User: Which surface of the target does this minibinder cover? The target is the UPF0178 protein E1O_11720 from Betaproteobacteria, possibly just one domain of it.

Target sequence: MTEAAAALSKDDPCIWVDADACPGVLRDVLFRAAERTRTRLTMVANKALRTPPSQFVRAVQVARGFDVADDAIVAALAPDDLVVTNDIPLAAQAIARGARVLDMRGSWVDDNTIGDRLATRDLLAELRDLGQASGGPAPLSQADRQAFANRLDQFLTAARR

Starting binder, 94 residues: NHTDPIIVQDEGGAWPASFSFYDEEKKESVPLWNFEFAPGFTYKQVLEELMEAYEEDIKEAEEEPEELGEEIPELEMLLYQLKLAYEALEKEAQ

In silico complex, binder last:
């Protein structure tokens, strides 16, 4: 740890990323935003992830295992932090702890949207079991990337003011 | 040392891994990328994870060349350096 990292206030909001499914184009957006605003950013994954040299940006490789990365984020999380994830259980735990949640397509996640996401996931699982649905989620569009960047900037502006 | 692999520390101390590159113009070693590993990883496991990370990033950059493609030559050079370190480790086990 550097002296500059140790000087960061414990009360400043941080960004936590469930990085196992975080595309590189979004990682780049996150890195640039964290450095520009001097906001701590922690990428948590069960794979090694490269980060630029920065006192604000780090990536932590955790052991592979069910919920290990999620548990690490929840344990470290503080109120008003931002969690970036598509994982519904992690989002629910983060919201319960007073954090904001942003998904990889740039949508805020709250108690209202969690229900819709659970219902959609359950429907798609039933359709796949019946052989009536196929394919995974579409790749991120440029509009998705822009929405993510805009919402991230909104969070960072509010956190610093 | 310009291409140091990380020594993973127990007790949850996150230490940045640096993959450094000597900059001929500045006459100095410049760390390019950082990694952190939770306790319990061995040196061999760290090298394996780093090689996998660079391979995946290269693949993703090839799929998104307008956004990420300019990084490919550097990523390939660093992956090659990691493979050399891994091969040296494997030869010591003989």
């Amino acid at each position: 740890m550097t002296e500059a990292a140790a000087a960061l206030s414990k009360d400043d909001p941080c960004i936590w990323v469930d990085a196992d499914a975080c595309p590189g184009v979004l990682r780049d957006v996150l890195f640039r935003a964290a450095e520009r605003t001097r906001t701590r950013l922690t990428m948590v994954a069960n794979k090694a992830l490269r980060t630029p040299p920065s006192q604000f940006v780090r990536a932590v490789q955790v052991a592979r295992g069910f919920d290990v990365a999620d548990d690490a984020i929840v344990a470290a999380l503080a109120p008003d932090d931002l969690v970036v994830t598509n994982d519904i259980p992690l989002a629910a735990q983060a919201i319960a702890r007073g954090a904001r949640v942003l998904d990889m397509r740039g949508s805020w996640v709250d108690d209202n949207t969690i229900g819709d996401r659970l219902a959609t996931r359950d429907l798609l699982a039933e359709l796949r079991d019946l052989g009536q649905a196929s394919g995974g989620p579409a790749p991120l569009s440029q509009a998705d990337r822009q929405a993510f960047a805009n919402r991230l900037d909104q969070f960072l502006t509010a956190a610093r003011r | 040392n310009h291409t140091d692999p990380i020594i993973v520390q127990d007790e949850g101390g996150a230490w940045p891994a640096s993959f450094s590159f000597y900059d001929e113009e500045k006459k100095e070693s410049v760390p390019l990328w950082n990694f952190e590993f939770a306790p319990g990883f061995t040196y061999k496991q760290v090298l394996e994870e780093l090689m996998e990370a660079y391979e995946e990033d290269i693949k993703e950059a090839e799929e998104e060349p307008e956004e990420l493609g300019e990084e490919i030559p550097e990523l390939e050079m660093l992956l090659y350096q990691l493979k050399l370190a891994y091969e040296a480790l494997e030869k010591e086990a003989q």

Advisor: The site centres on a target loop running from K47 to P53. Around it lie a strand bearing R58, A59 and Q61, a helical stretch with G24, V25, R27 and D28 just after P23, and the helical residues Q142 and R145. Every structure and binding outcome here is computed, not measured.

User: Each candidate is compared with its parent, the best design so far. Tag the binder mutation Y54->F as better, worse or tie.

Advisor: Far better, by prediction. The starting design has no reliable placement on the target, whereas F54, in the binder's first helix, rests against target R50. Only a hydroxyl is removed, so that polar group may be hard to accommodate here. This candidate becomes the parent.

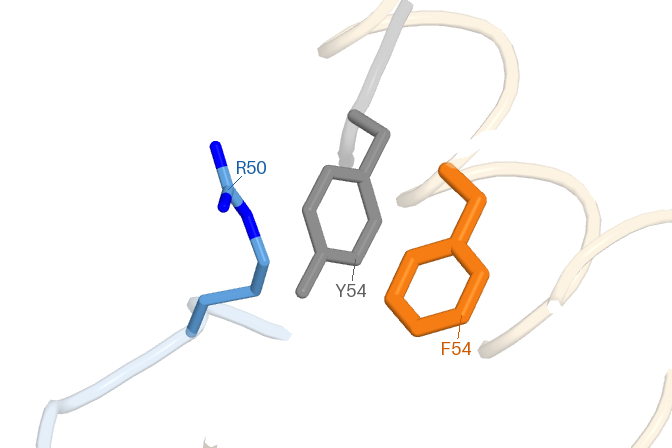
Y54->F beside target R50, with the old side chain gray, the new one orange and target residues blue. Here and below, any dashes link polar atoms that lie close in one sampled model; the text counts only contacts that most of the models share.

User: If you tried E36->W, what would you anticipate for binding?

Advisor: A predicted decline. E36, in the binder's third strand, forms a salt bridge with target R58, pairs its backbone with target A59 and Q61, and touches V60. Tryptophan keeps all but the salt bridge, and binder N34 loses its backbone pairing with target T51. The ring apparently cannot make up for the missing charge.

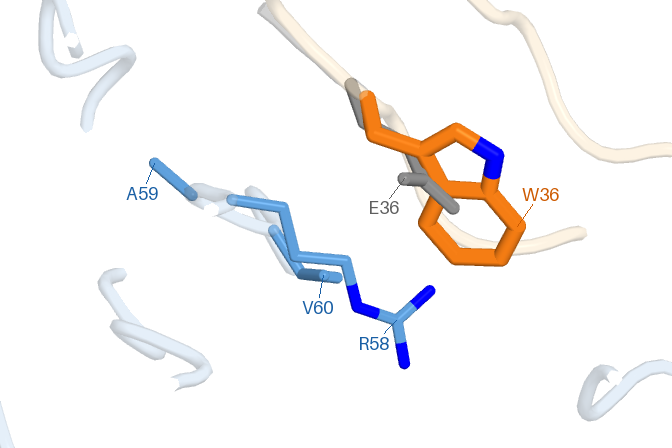
E36->W with target R58, A59 and V60.

User: E36->S: keep or toss?

Advisor: Toss; predicted binding worsens. Serine still touches target V60 and hydrogen-bonds to the backbone of A59, but the salt bridge and backbone pairing go. Contacts are both gained and lost elsewhere. Since a large and a small replacement both fall short, glutamate's reach to target R58 probably helps this parent.

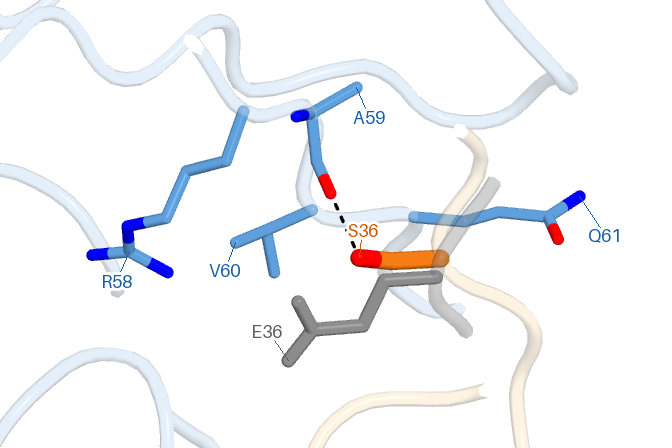
E36->S with target R58, A59, V60 and Q61.

User: Would F35->I + E71->P tighten or loosen the grip?

Advisor: Loosen it, in the model. Isoleucine at strand position 35 meets the same target residues as phenylalanine: A48, L49 and R50. Proline at 71, in the second helix, gives up a salt bridge to target R50, though binder E70 picks one up. A smaller packing surface or a proline-strained helix could be responsible, and this pair cannot separate them.

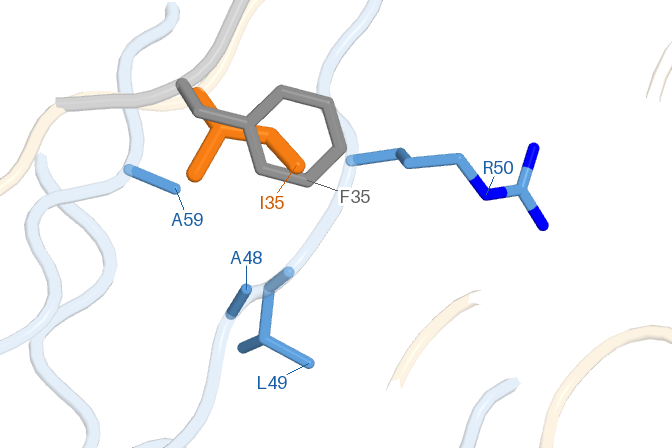
F35->I with target A48, L49, R50 and A59.

User: I'm tempted to drop P16->A + L82->D from the panel. Would I miss a better binder?

Advisor: Yes, it is predicted to bind better, and it becomes the parent. Neither position 16, in the second strand, nor 82, in the second helix, touches the target consistently before or after. Elsewhere, binder W33 gains packing against target P52, and binder E36 against target R58. The effect seems indirect, and neither mutation can be credited alone.

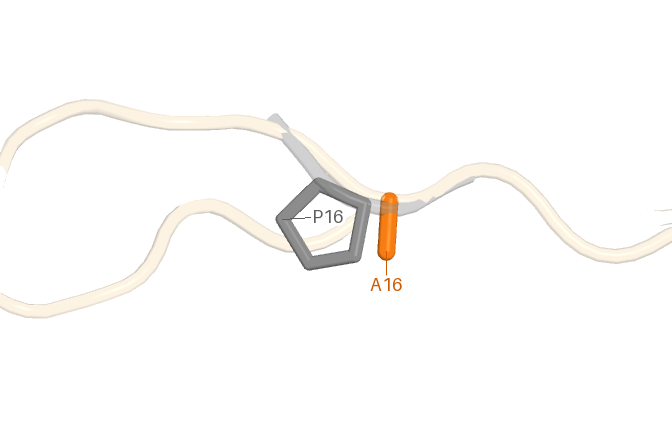
P16->A, with no target residue near enough to draw.

User: Better, worse or tie for A53->V + F54->L?

Advisor: Far worse, as computed. In the first helix, valine at 53 touches target A48 just as alanine does, while leucine at 54 loses the phenylalanine's contact with target R50, which is only faint in this parent. Crowding by valine or loss of the ring might disturb the helix, but the contacts alone hardly explain so large a drop.

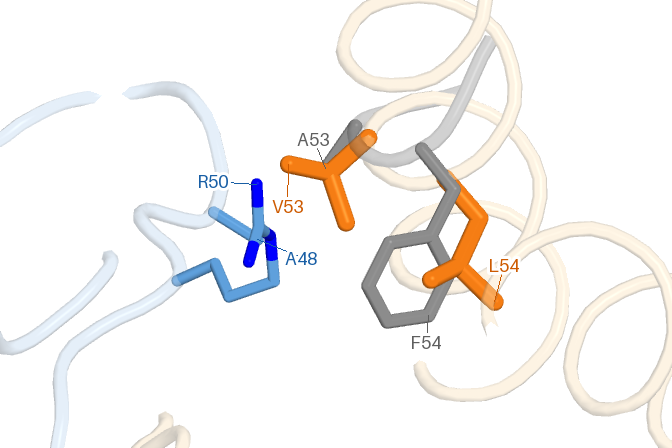
A53->V + F54->L with target A48 and R50.

User: What would you expect from N34->H?

Advisor: Essentially no predicted change, so the parent stays. Both residues pair their backbone with target T51 and lie against P53, although histidine loses an additional hydrogen bond to T51. Backbone pairing needs no particular side chain, which may explain the tolerance at this strand position.

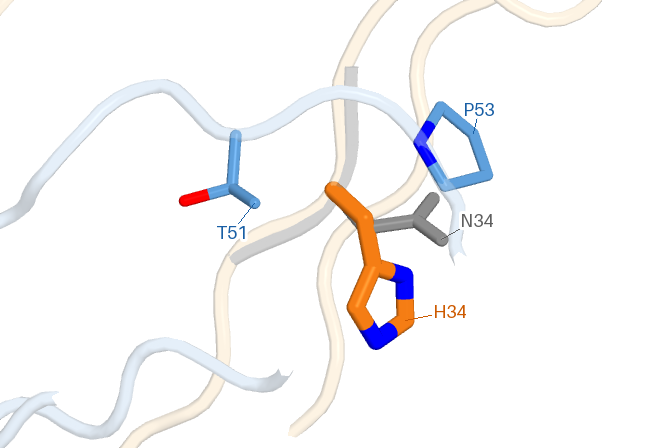
N34->H with target T51 and P53.

User: Keep or toss L78->F?

Advisor: Toss; modelled binding worsens. Neither residue at this second-helix position holds a contact with the target. Yet binder N34 loses a hydrogen bond to target T51, binder F37 leaves target A48, and binder E56 loses its salt bridge to target K47. Binder D82 gains one to target R50. The larger ring may alter the binder's own packing.

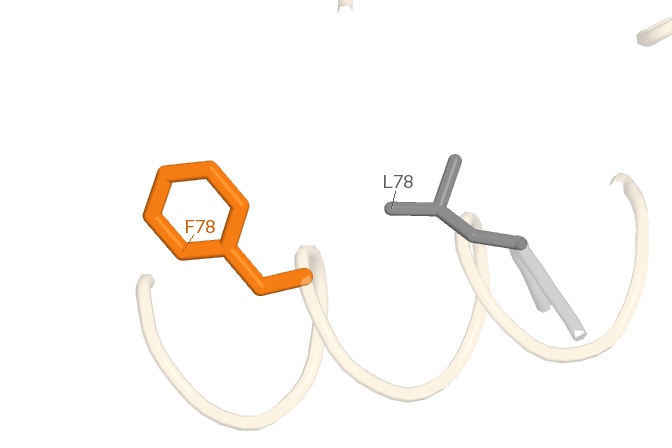
L78->F, with the old binder overlaid on the new pose and no target residue near enough to draw.

User: Does M77->E tighten or loosen the hold?

Advisor: It is predicted to loosen it greatly. This neighbouring position also makes no lasting target contact with either side chain. Binder D82 again reaches target R50, but binder W33 comes off target T51 and P52, and binder N34 loses a hydrogen bond to T51. A charge in place of hydrophobic methionine may unsettle the fold that presents the strand.

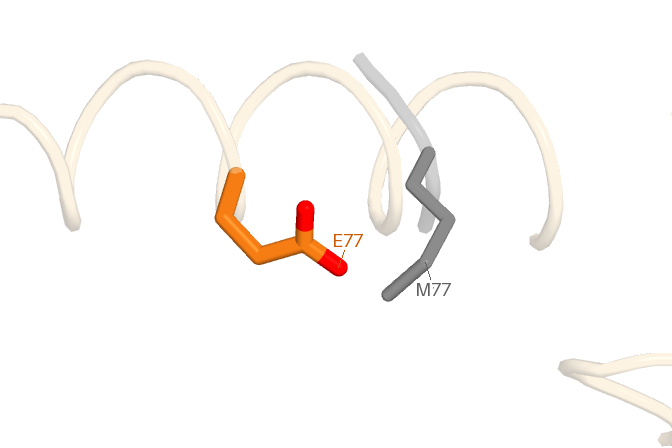
M77->E, with the old binder overlaid on the new pose and no target residue near enough to draw.

User: If I leave out F54->Y, am I missing a better binder?

Advisor: No, drop it; predicted binding falls sharply. Restoring the hydroxyl removes the light contact with target R50 and confirms the preference for phenylalanine in this newer parent. With so little direct contact at stake, the plain ring may matter mainly for how the binder packs.

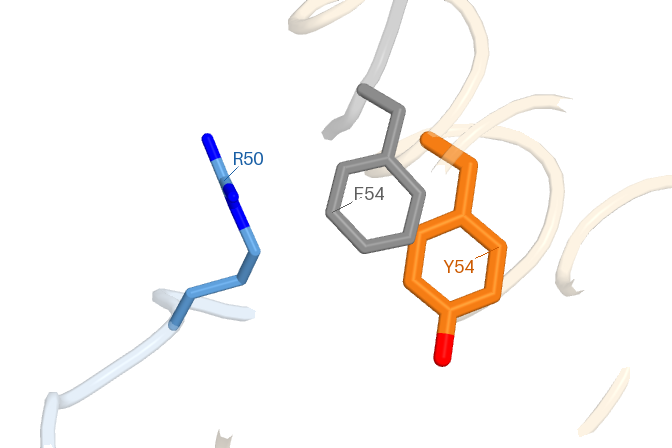
F54->Y with target R50.

User: How would you tag A38->L?

Advisor: Worse, according to the prediction. A38, in the loop after the third strand, pairs its backbone with target Q61 and touches V62. Leucine keeps both contacts and adds target V60, so the contacts do not account for the decline.

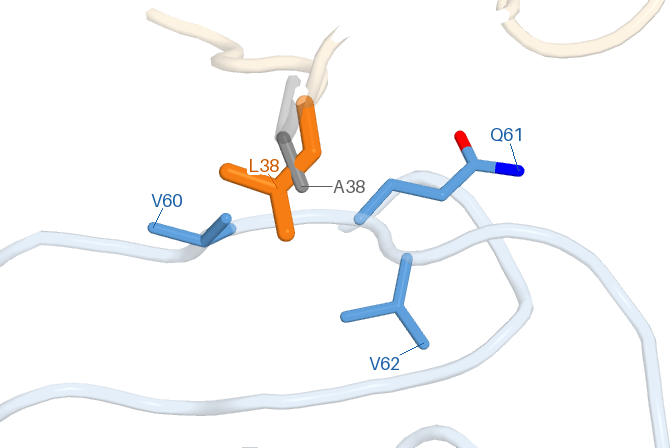
A38->L with target V60, Q61 and V62.

User: And what do you anticipate for A38->E?

Advisor: About the same predicted binding, so alanine stays. Glutamate makes the same contacts as leucine, so size alone seems not to be leucine's problem. Elsewhere, binder E60 engages target R27 and the backbone of G24, and binder E67 forms a salt bridge with target R145, without any net benefit.

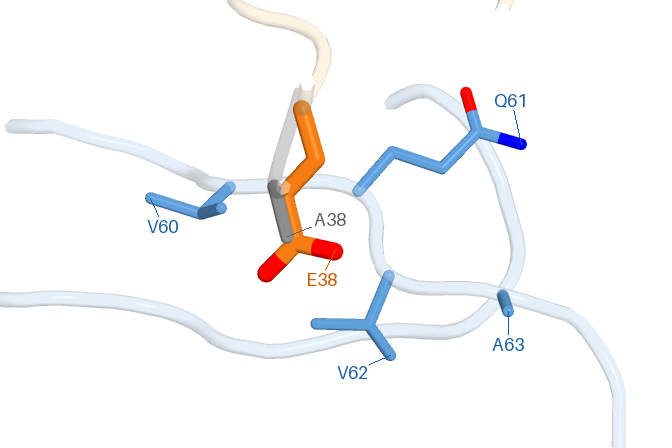
A38->E with target V60, Q61, V62 and A63.

User: Is F41->I one to keep or toss?

Advisor: Keep; predicted binding improves, making this the parent. Loop residue F41 lies against target Q61, V62 and A63, while isoleucine has no persistent target contact. Binder E36 also loses contacts with target R58, A59 and V60. In exchange, binder A38 gains packing and a hydrogen bond with target Q61, and binder D57 gains a salt bridge to target R27. Removing the ring may let the binder settle into a more favorable position.

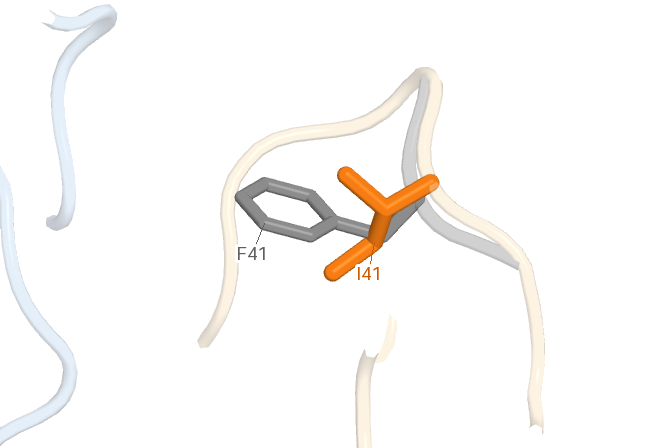
F41->I, with the old binder overlaid on the new pose and no target residue near enough to draw.

User: Tighter or looser with L68->E?

Advisor: Much looser, in the prediction. L68, in the second helix, covers target G24 and V25, and glutamate loses both. That small nonpolar patch offers a carboxylate little to repay the cost of shedding water. Binder E36 regains contacts along the target strand, but binder W33 slips off target T51 and P52.

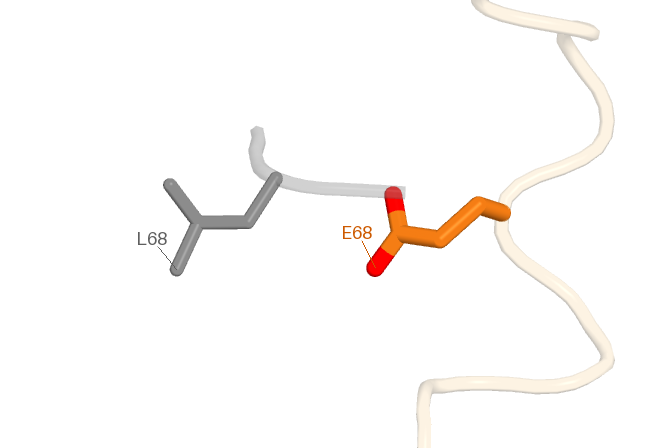
L68->E, with the old binder overlaid on the new pose and no target residue near enough to draw.

User: Would dropping D57->W cost me a better binder?

Advisor: No; it is expected to bind far worse. From the first helix, D57 forms salt bridges with both target R27 and R50. Tryptophan instead lies against target A48, L49 and R50, and the binder shifts, gaining contacts at target V60 and Q61 while binder W33 loses target R50, T51 and P52. Lost charge and added bulk probably both contribute.

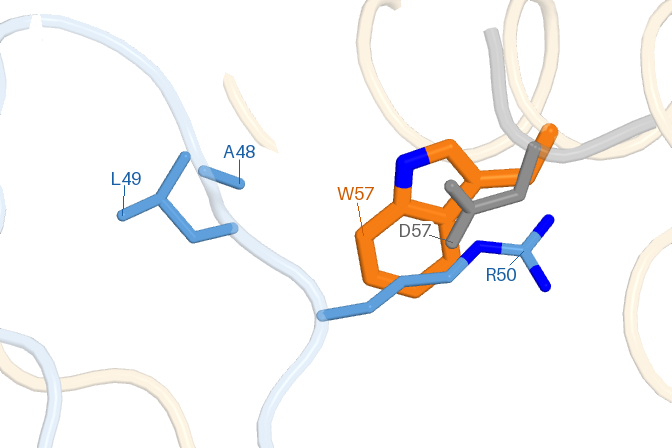
D57->W with target A48, L49 and R50, the old binder overlaid on the new pose.

User: Which tag does L32->T get?

Advisor: A predicted tie, leaving the parent unchanged. Both side chains, in the third strand, only graze target T51, P52 and P53, so there is probably little hydrophobic packing to lose.

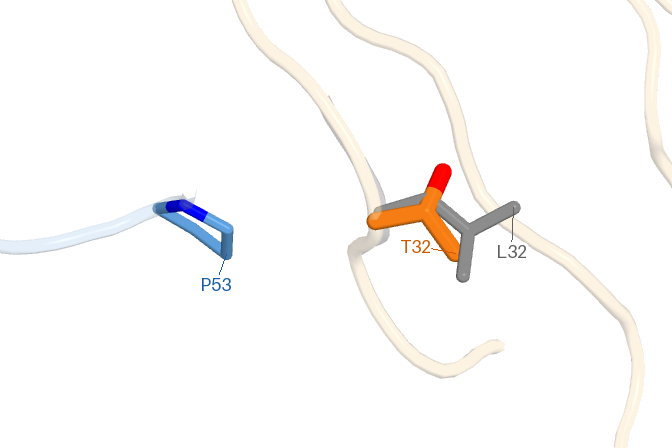
L32->T with target P53.

User: What outcome would you expect for D57->S?

Advisor: A computed decline, though milder than with tryptophan. Serine hydrogen-bonds to target R50 but replaces neither salt bridge. Because even a small polar residue falls short, the negative charge between the two arginines appears to matter in itself.

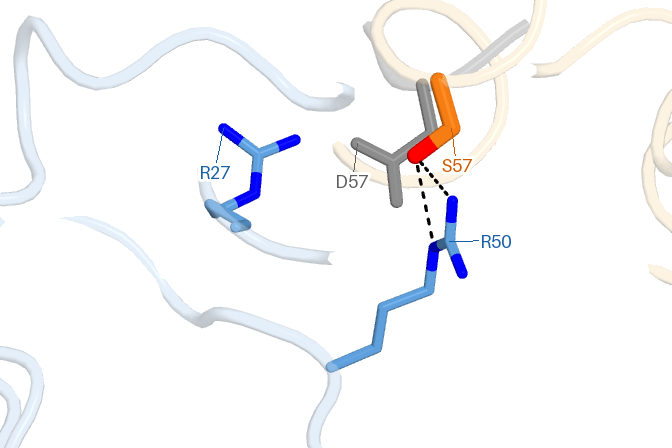
D57->S with target R27 and R50.

User: Which design comes out best, and what does this target want?

Advisor: The best carries Y54->F + P16->A + L82->D + F41->I. It is predicted to bind far better than the start, with a confidently modelled interface.

Final sequence: NHTDPIIVQDEGGAWAASFSFYDEEKKESVPLWNFEFAPGITYKQVLEELMEAFEEDIKEAEEEPEELGEEIPELEMLLYQDKLAYEALEKEAQ

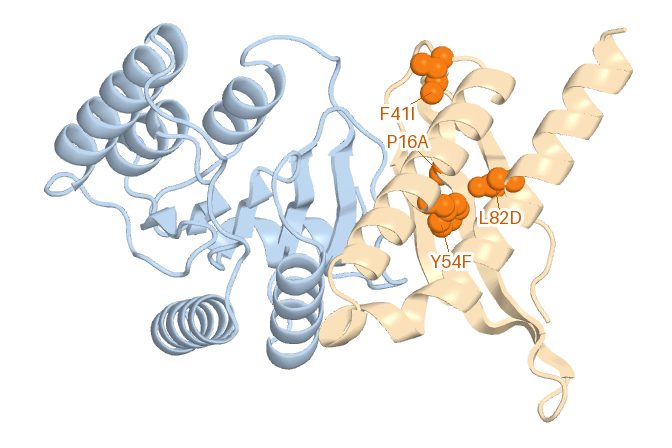
The final complex, with the target pale blue, the binder pale orange and side chains that differ from the start as orange spheres.

The predictions favor a binder strand laid along the target loop. Binder P31, W33, F35 and F37 supply nonpolar packing across target A48 to P53, while N34 pairs its backbone with target T51. Binder L75 also packs against target R50, and A38 meets target Q61.

They also favor acids facing the target's basic residues. Binder D57 bridges target R27 and R50, supported by binder E60 at R27, E71 at R50 and E56 at K47, although E71 also sits near the like charge of target D28. Target G24 and V25 suit a hydrophobic partner such as binder L68.

Within the binder, phenylalanine is preferred at 54 and isoleucine over phenylalanine at 41, while T32, H34 and E38 are tolerated. The predictions argue against removing the charge at 57, introducing glutamate at 68 or 77, or placing tyrosine at 54, leucine at 38 or phenylalanine at 78. Tryptophan and serine at 36 are also disfavored, at least in the earlier parent where E36 reaches target R58.